# Fitting a helical minibinder to a COX assembly protein

A surface that mixes exposed hydrophobic side chains with lysine and arginine poses a chemical problem: a binder has to cover the nonpolar groups while leaving the charges either paired or open to water. The site studied here was of that kind, spread over helices and a loop of the COX assembly mitochondrial protein from Aculeata.

Target sequence, possibly one domain of the protein: MRIMTKTEMTVPWKGGPHDLGDPDDKSLRKVEKDVLIPQIMRDRAKTEKCVQEVEEFTECCKKTYILMPFQCKAQNTALVDCLTKWYNDSTFQEECKEQYLNERSQYRRTGIPQRSKFSRMQSNT

Starting minibinder, 87 residues: NRADRLIESQEDAIDRIEEAARRRGGESRAALLALIAKFRATLEEFKRQYEEIRRRGRRNSGLLIETLEDYMRLIFDHFLEEVERLQ

All structures described here were predicted, and every verdict on binding was inferred from them without any measurement. Each variant was made from the best design so far, called the template.

## Helix 3 and the target's helical face

The G62F/T67V/Y71M variant, modelled in complex with the target, was seemingly a stronger binder than the starting design. The start could not be placed reliably on the target, whereas all the new side chains, on binder helix 3, found partners. F62 lay against target R42, V67 sat among target F57, L79 and V80, and M71 met target F57 and N76.

Valine has nearly the shape of threonine, with a methyl in place of the hydroxyl, which plausibly suited that nonpolar cluster. Phenylalanine offers arginine a flat face, and methionine can bend around an aromatic ring. No mutation was tested alone, so they shared the credit and were carried forward together.

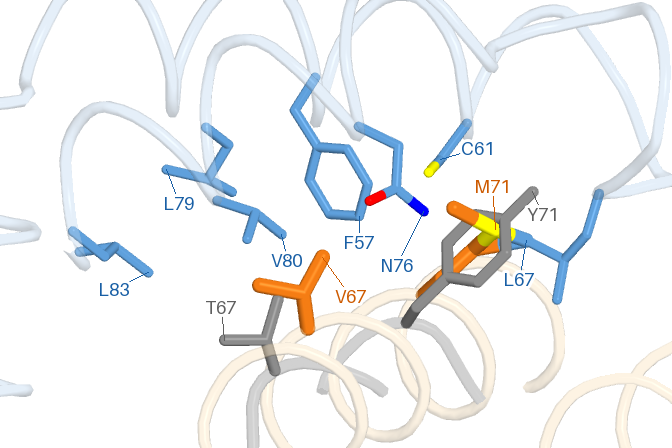
Y71M and T67V, with old side chains in gray, new ones in orange and target residues, including F57, N76, L79 and V80, in blue. These views use one predicted model apiece and draw its polar contacts as dashes; some don't hold up in repeat predictions, and the text doesn't count them.

It seemed from the prediction that V67Q/I75H/D77A bound less strongly than the template. The binder no longer had a dependable position on the target. In the template, V67 had occupied the nonpolar cluster and I75 had leaned on target Y65, while D77 had no regular partner. Burying a glutamine amide among hydrocarbons was a likely cost, although the more polar histidine may also have contributed.

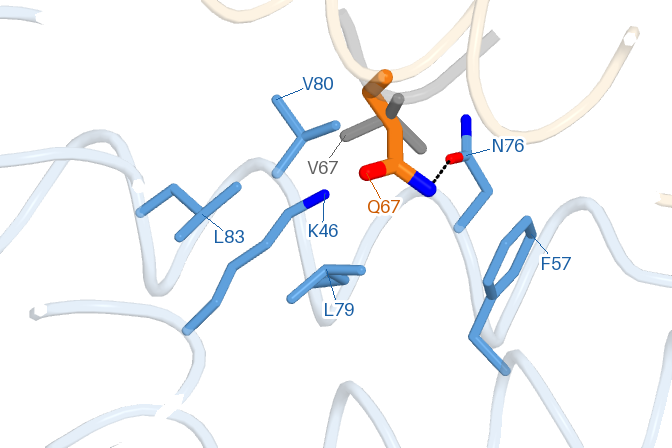
V67Q, shown with target K46, F57, N76, L79, V80 and L83.

The V67L/E82A variant showed far poorer predicted binding, and again no trustworthy complex emerged. Leucine kept binder position 67 hydrophobic, but it reaches further than valine and branches differently, so it may have crowded target F57, L79 and V80. Further along the helix, E82A removed most of a side chain that had rested on target Y65. Either change could have caused the drop.

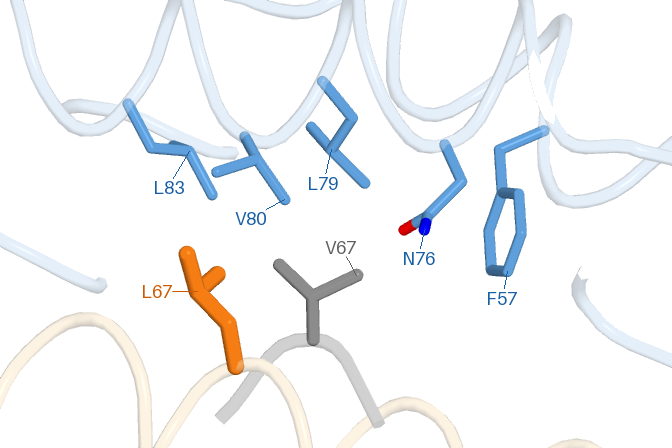
V67L, shown with target F57, N76, L79, V80 and L83.

Modelled with the target, F62P/L74R was seemingly a weaker binder, and its placement was uncertain. Binder F62 had covered target R42, and L74 had touched target C61. Proline removed the aromatic face and restricted the backbone near the start of helix 3, while arginine brought a charge to a nonpolar contact. Both were plausible liabilities.

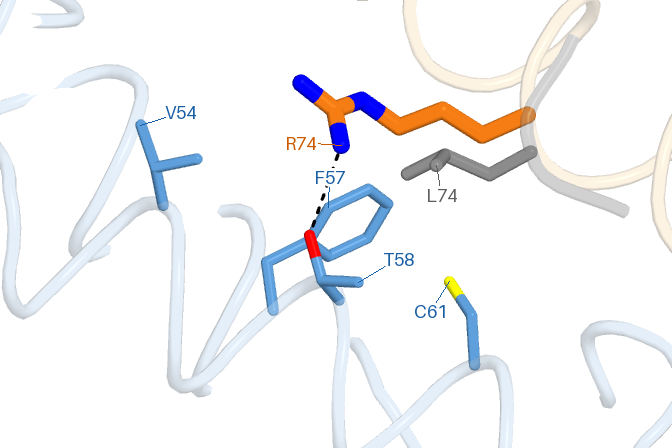
L74R, shown with target V54, F57, T58 and C61.

The F46Y/D70N/E82A variant was predicted to bind far less strongly than the template. It gave no reliable arrangement from which to read new contacts. Binder D70 had formed a salt bridge with target K46, which neutral asparagine could not reproduce, whereas F46 on helix 2 had lacked a lasting contact. E82A had now appeared in two large losses, casting suspicion on the removal of its contact with target Y65 without isolating it.

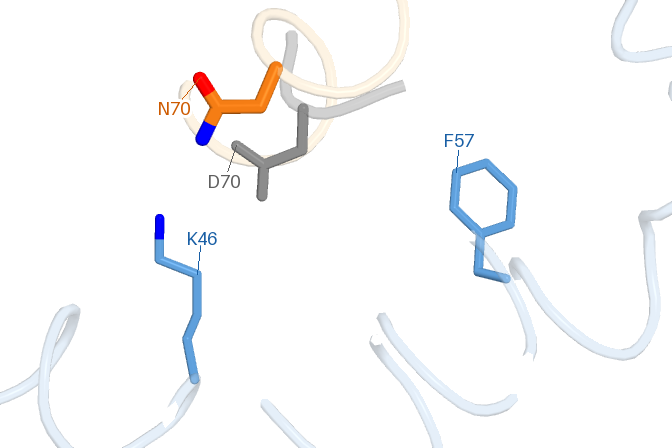
D70N, shown with target K46 and F57.

## The target loop around Y65 and its neighbours

The Q49N/I75L variant showed poorer computed binding. Binder position 49, on helix 2, had no consistent partner before or after. L75 kept the contact that isoleucine had made with target Y65 and also reached C61, but binder L74 lost target C61, and binder L63 lost target L83. The differently branched side chain may have displaced existing packing more than it added to it.

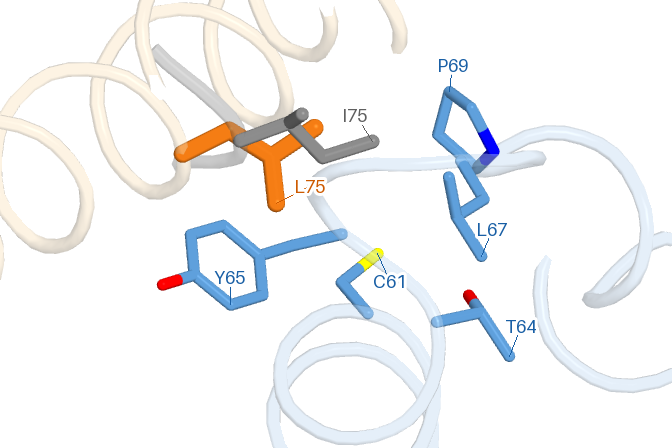
I75L, shown with target C61, T64, Y65, L67 and P69.

In the modelled complex, E66M/L68I/H78L was seemingly no different in binding strength, although the binder shifted on the target. Binder E66 had formed salt bridges with target R42 and K46; M66 instead lay against R42 and Y87, with a backbone hydrogen bond to R42. Binder position 78 moved from target Y65 to T58 and K62, and position 68 remained without a steady partner.

Elsewhere, binder V67 gained packing, L63 and L64 lost some, and binder R2 came close to the like charge of target R42. Gains and losses apparently cancelled, and the template was retained.

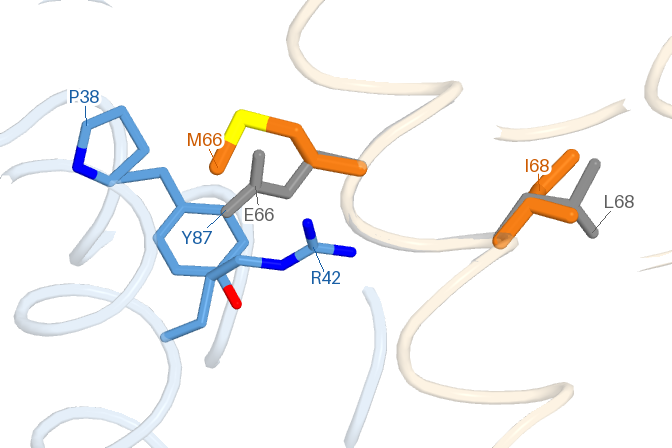
E66M and L68I near target P38, R42 and Y87, with the old binder superimposed on the new pose.

It seemed from the model that I75S/E82L bound more strongly than the template. Binder I75 and E82 had both touched target Y65. L82 kept that contact with a fully nonpolar side chain, while the smaller S75 met target M68. Binder L74 also reached M68, and helix 2 engaged target P69 through packing by E45 and a hydrogen bond from Q49 to the backbone.

Leucine probably suited the tyrosine ring better than glutamate, and serine may have made room for this stretch of the target to settle against both helices. The pair entered the template together.

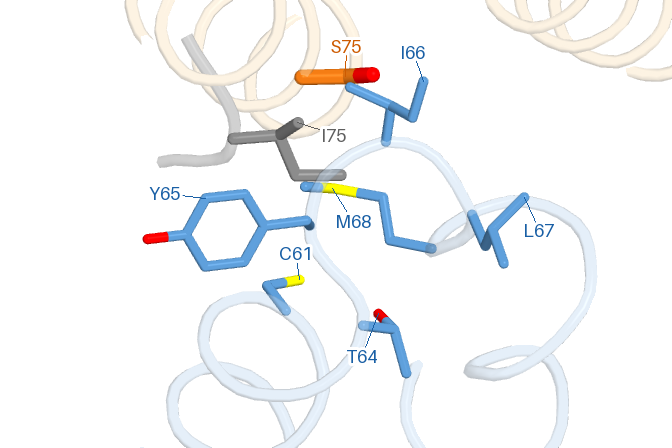
I75S, shown with target C61 and T64 through M68.

The F39Y/L64A variant showed better predicted binding. Neither position changed partner: Y39 on helix 2 still met target I66, and A64 on helix 3 still met target V80. The differences appeared in the binder loop, where R59 and N60 gained hydrogen bonds to target N88. N60 also packed against target Y87 and gave up its hydrogen bond to T84. A smaller residue at position 64 may have let the nearby binder loop seat differently, though its effect could not be separated from that of F39Y. Both mutations were kept.

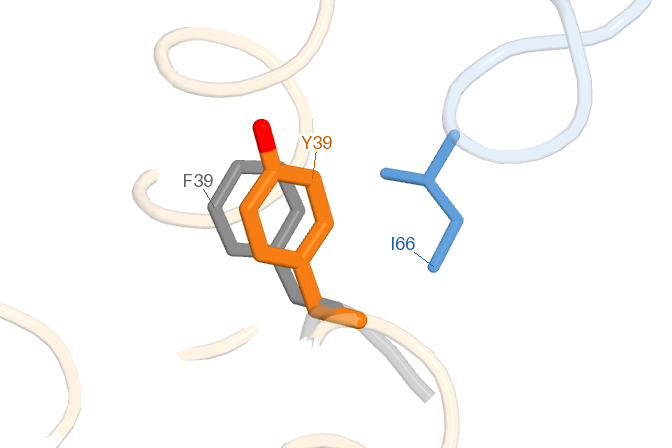
F39Y, shown with target I66.

## The centre and rim of the interface

Modelled in complex, E66D/M71E/H78P was seemingly a far weaker binder. D66 preserved the salt bridge to target R42 and added one to K46, and P78 still touched target Y65. Binder M71, which by now lay among target F57, M68 and P69, became a glutamate that contacted F57 and C61 and hydrogen-bonded to N76. Helix 2 gained some packing, but its E45 and Q49 lost their hold on target P69, and E45 lost its salt bridge to K73. A carboxylate in nonpolar surroundings and a proline within helix 3 probably outweighed the new polar contacts.

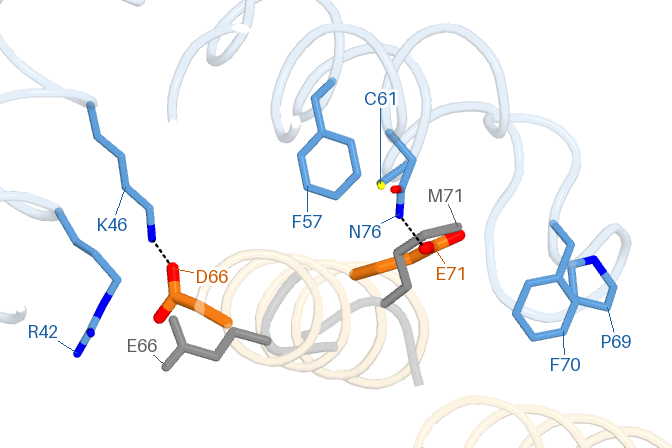
M71E and E66D, shown with target residues including R42, K46, F57, C61 and N76.

The K38Y/R58A/F62Q variant was expected to bind less strongly than the template. Binder F62 had lain against target R42 and Y87, and glutamine held neither. Y38 only grazed target I66, where lysine had packed, and loop position 58 had no steady contact in either form. The binder loop also traded target Y87 and N88 for T84. Loss of the aromatic ring at position 62 was a likely contributor.

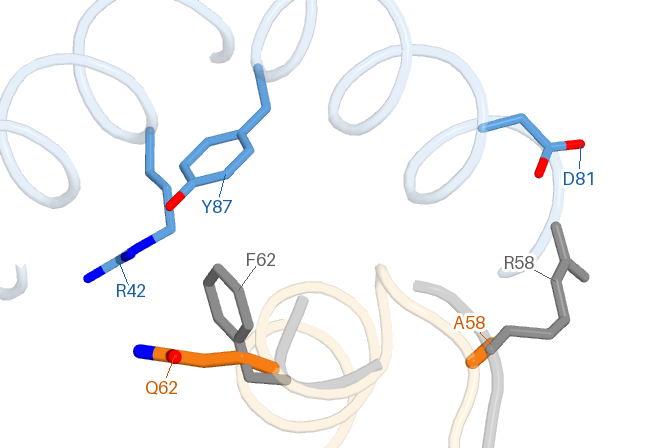
F62Q and R58A, shown with target R42, D81 and Y87.

The A64M/E81W variant showed poorer modelled binding. M64 still touched target V80, while W81 replaced a hydrogen bond to target Y65 with packing. Binder R59 and N60 lost their hydrogen bonds to target N88, and N60 returned to T84, as when position 64 had been leucine. This fitted a preference for a small residue there, although the preceding variant had shown the same loop change with alanine in place.

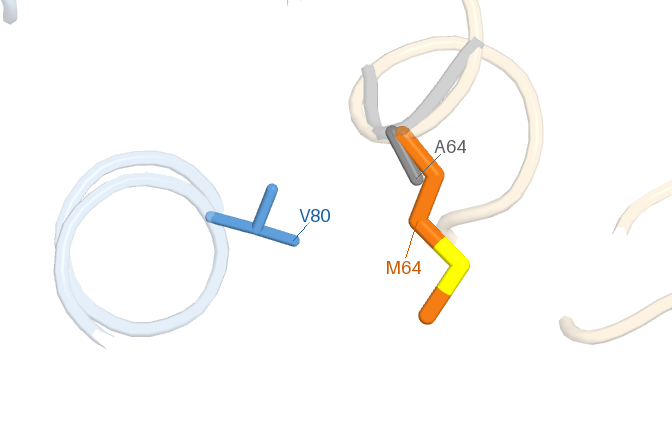
A64M, shown with target V80.

The E45F/V67Y/F79V variant was seemingly a far weaker binder in the prediction, which could not place it with confidence. E45F removed the charge that had paired with target K73, and F79V shortened a side chain that had only brushed target I66. V67Y put a large polar ring where valine had fitted among target F57, L79 and V80. Crowding there was a reasonable inference, since every variant that replaced this valine had lost its reliable placement.

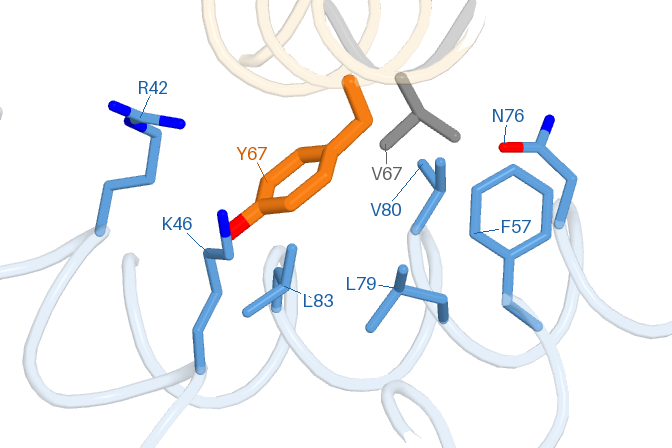
V67Y, shown with target residues including F57, N76, L79, V80 and L83.

It seemed from the computed complex that F62L/L82K bound far less strongly than the template. L62 did not maintain the contacts of phenylalanine with target R42 and Y87, suggesting that hydrophobicity alone was insufficient there. K82 left target Y65 and merely skimmed I66. Binder E81 also lost its hydrogen bond to Y65, and N60 again moved to target T84. Both ends of helix 3 had lost packing, which may explain the size of the decline.

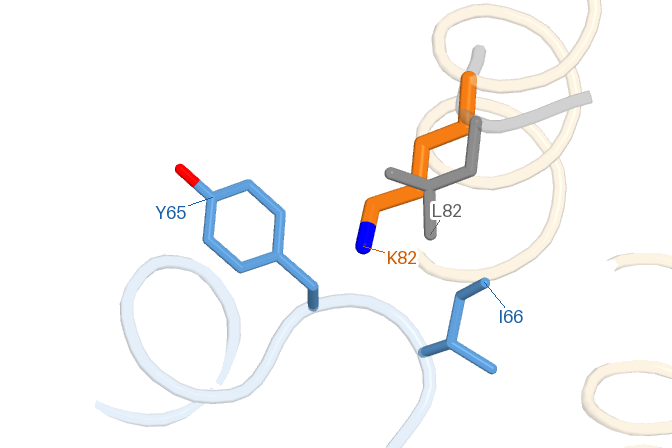
L82K, shown with target Y65 and I66.

The D70S/F79Y variant showed essentially unchanged predicted binding and was not carried forward. Binder D70, once salt-bridged to target K46, made only a glancing contact in this template, so serine had little to lose. Y79, like the phenylalanine before it, scarcely reached target I66. Both positions appeared peripheral in this arrangement.

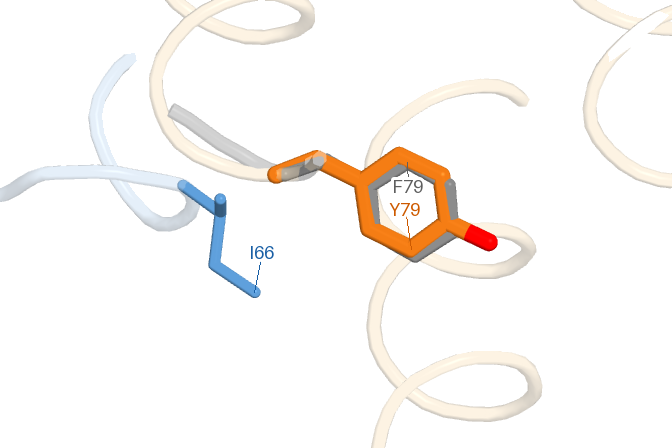
F79Y, shown with target I66.

Modelled with the target, E45F/N60L/F79W was seemingly a far weaker binder. F45 still packed against target P69 and F70 but could not pair with K73. L60 likewise kept target Y87 but lost the hydrogen bond to N88. W79 made fuller contact with target I66, and there were gains elsewhere, yet binder M71 and L74 parted from target M68, and Q49 lost its bond to the P69 backbone. Added hydrophobic bulk apparently did not compensate for the lost polar pairings and disturbed packing.

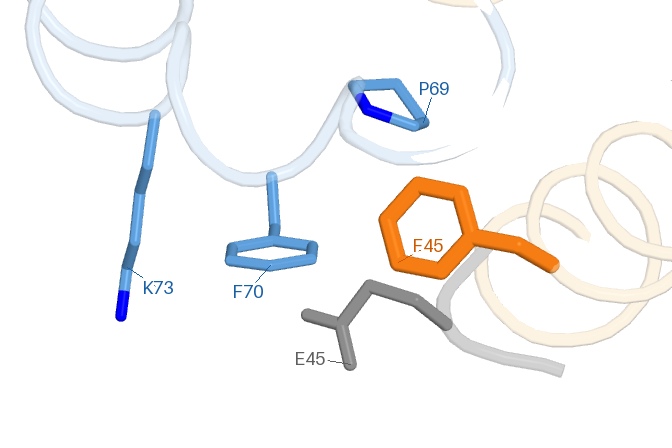
E45F, shown with target P69, F70 and K73.

## The whole interface

The best design was the F39Y/L64A variant, which also carried G62F/T67V/Y71M and I75S/E82L. Its interface was modelled with confidence, and its predicted binding was far better than that of the start.

Final sequence: NRADRLIESQEDAIDRIEEAARRRGGESRAALLALIAKYRATLEEFKRQYEEIRRRGRRNSFLAIEVLEDMMRLSFDHFLELVERLQ

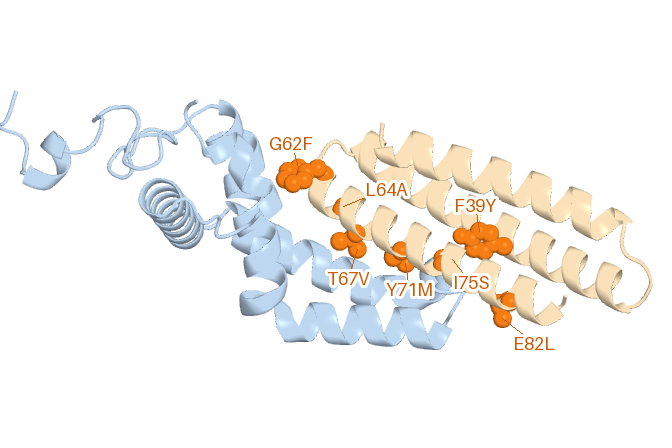
The final complex, with the target in pale blue, the binder in pale orange and side chains that differ from the start as orange spheres.

The predictions favored a closely fitted, largely nonpolar face on binder helix 3. Valine at position 67 sat among target F57, L79 and V80, and flexible methionine at 71 lay against target F57, M68 and P69. An aromatic ring at 62 covered target R42 and Y87, while leucines at 74 and 82 met target M68 and Y65, respectively. Small side chains were favored between these, with alanine at 64 and serine at 75.

Around that face, the favored design paired binder E45 with target K73 and binder E66 with target R42. Hydrogen bonds ran from binder R59 and N60 to target N88, from binder E81 to target Y65, and from binder T42 and Q49 to the target backbone at I66 and P69. Binder K38 and Y39 covered the I66 side chain.

Because mutations were always combined, preferences at single positions remained inferences. With that limit, the predictions argued against larger or polar residues at binder position 67, added bulk at 64 and 75, charges at 71 and 74, alanine or lysine at 82, loss of the ring at 62, proline in helix 3, and hydrophobic replacements for the polar contacts at 45, 60 and 81.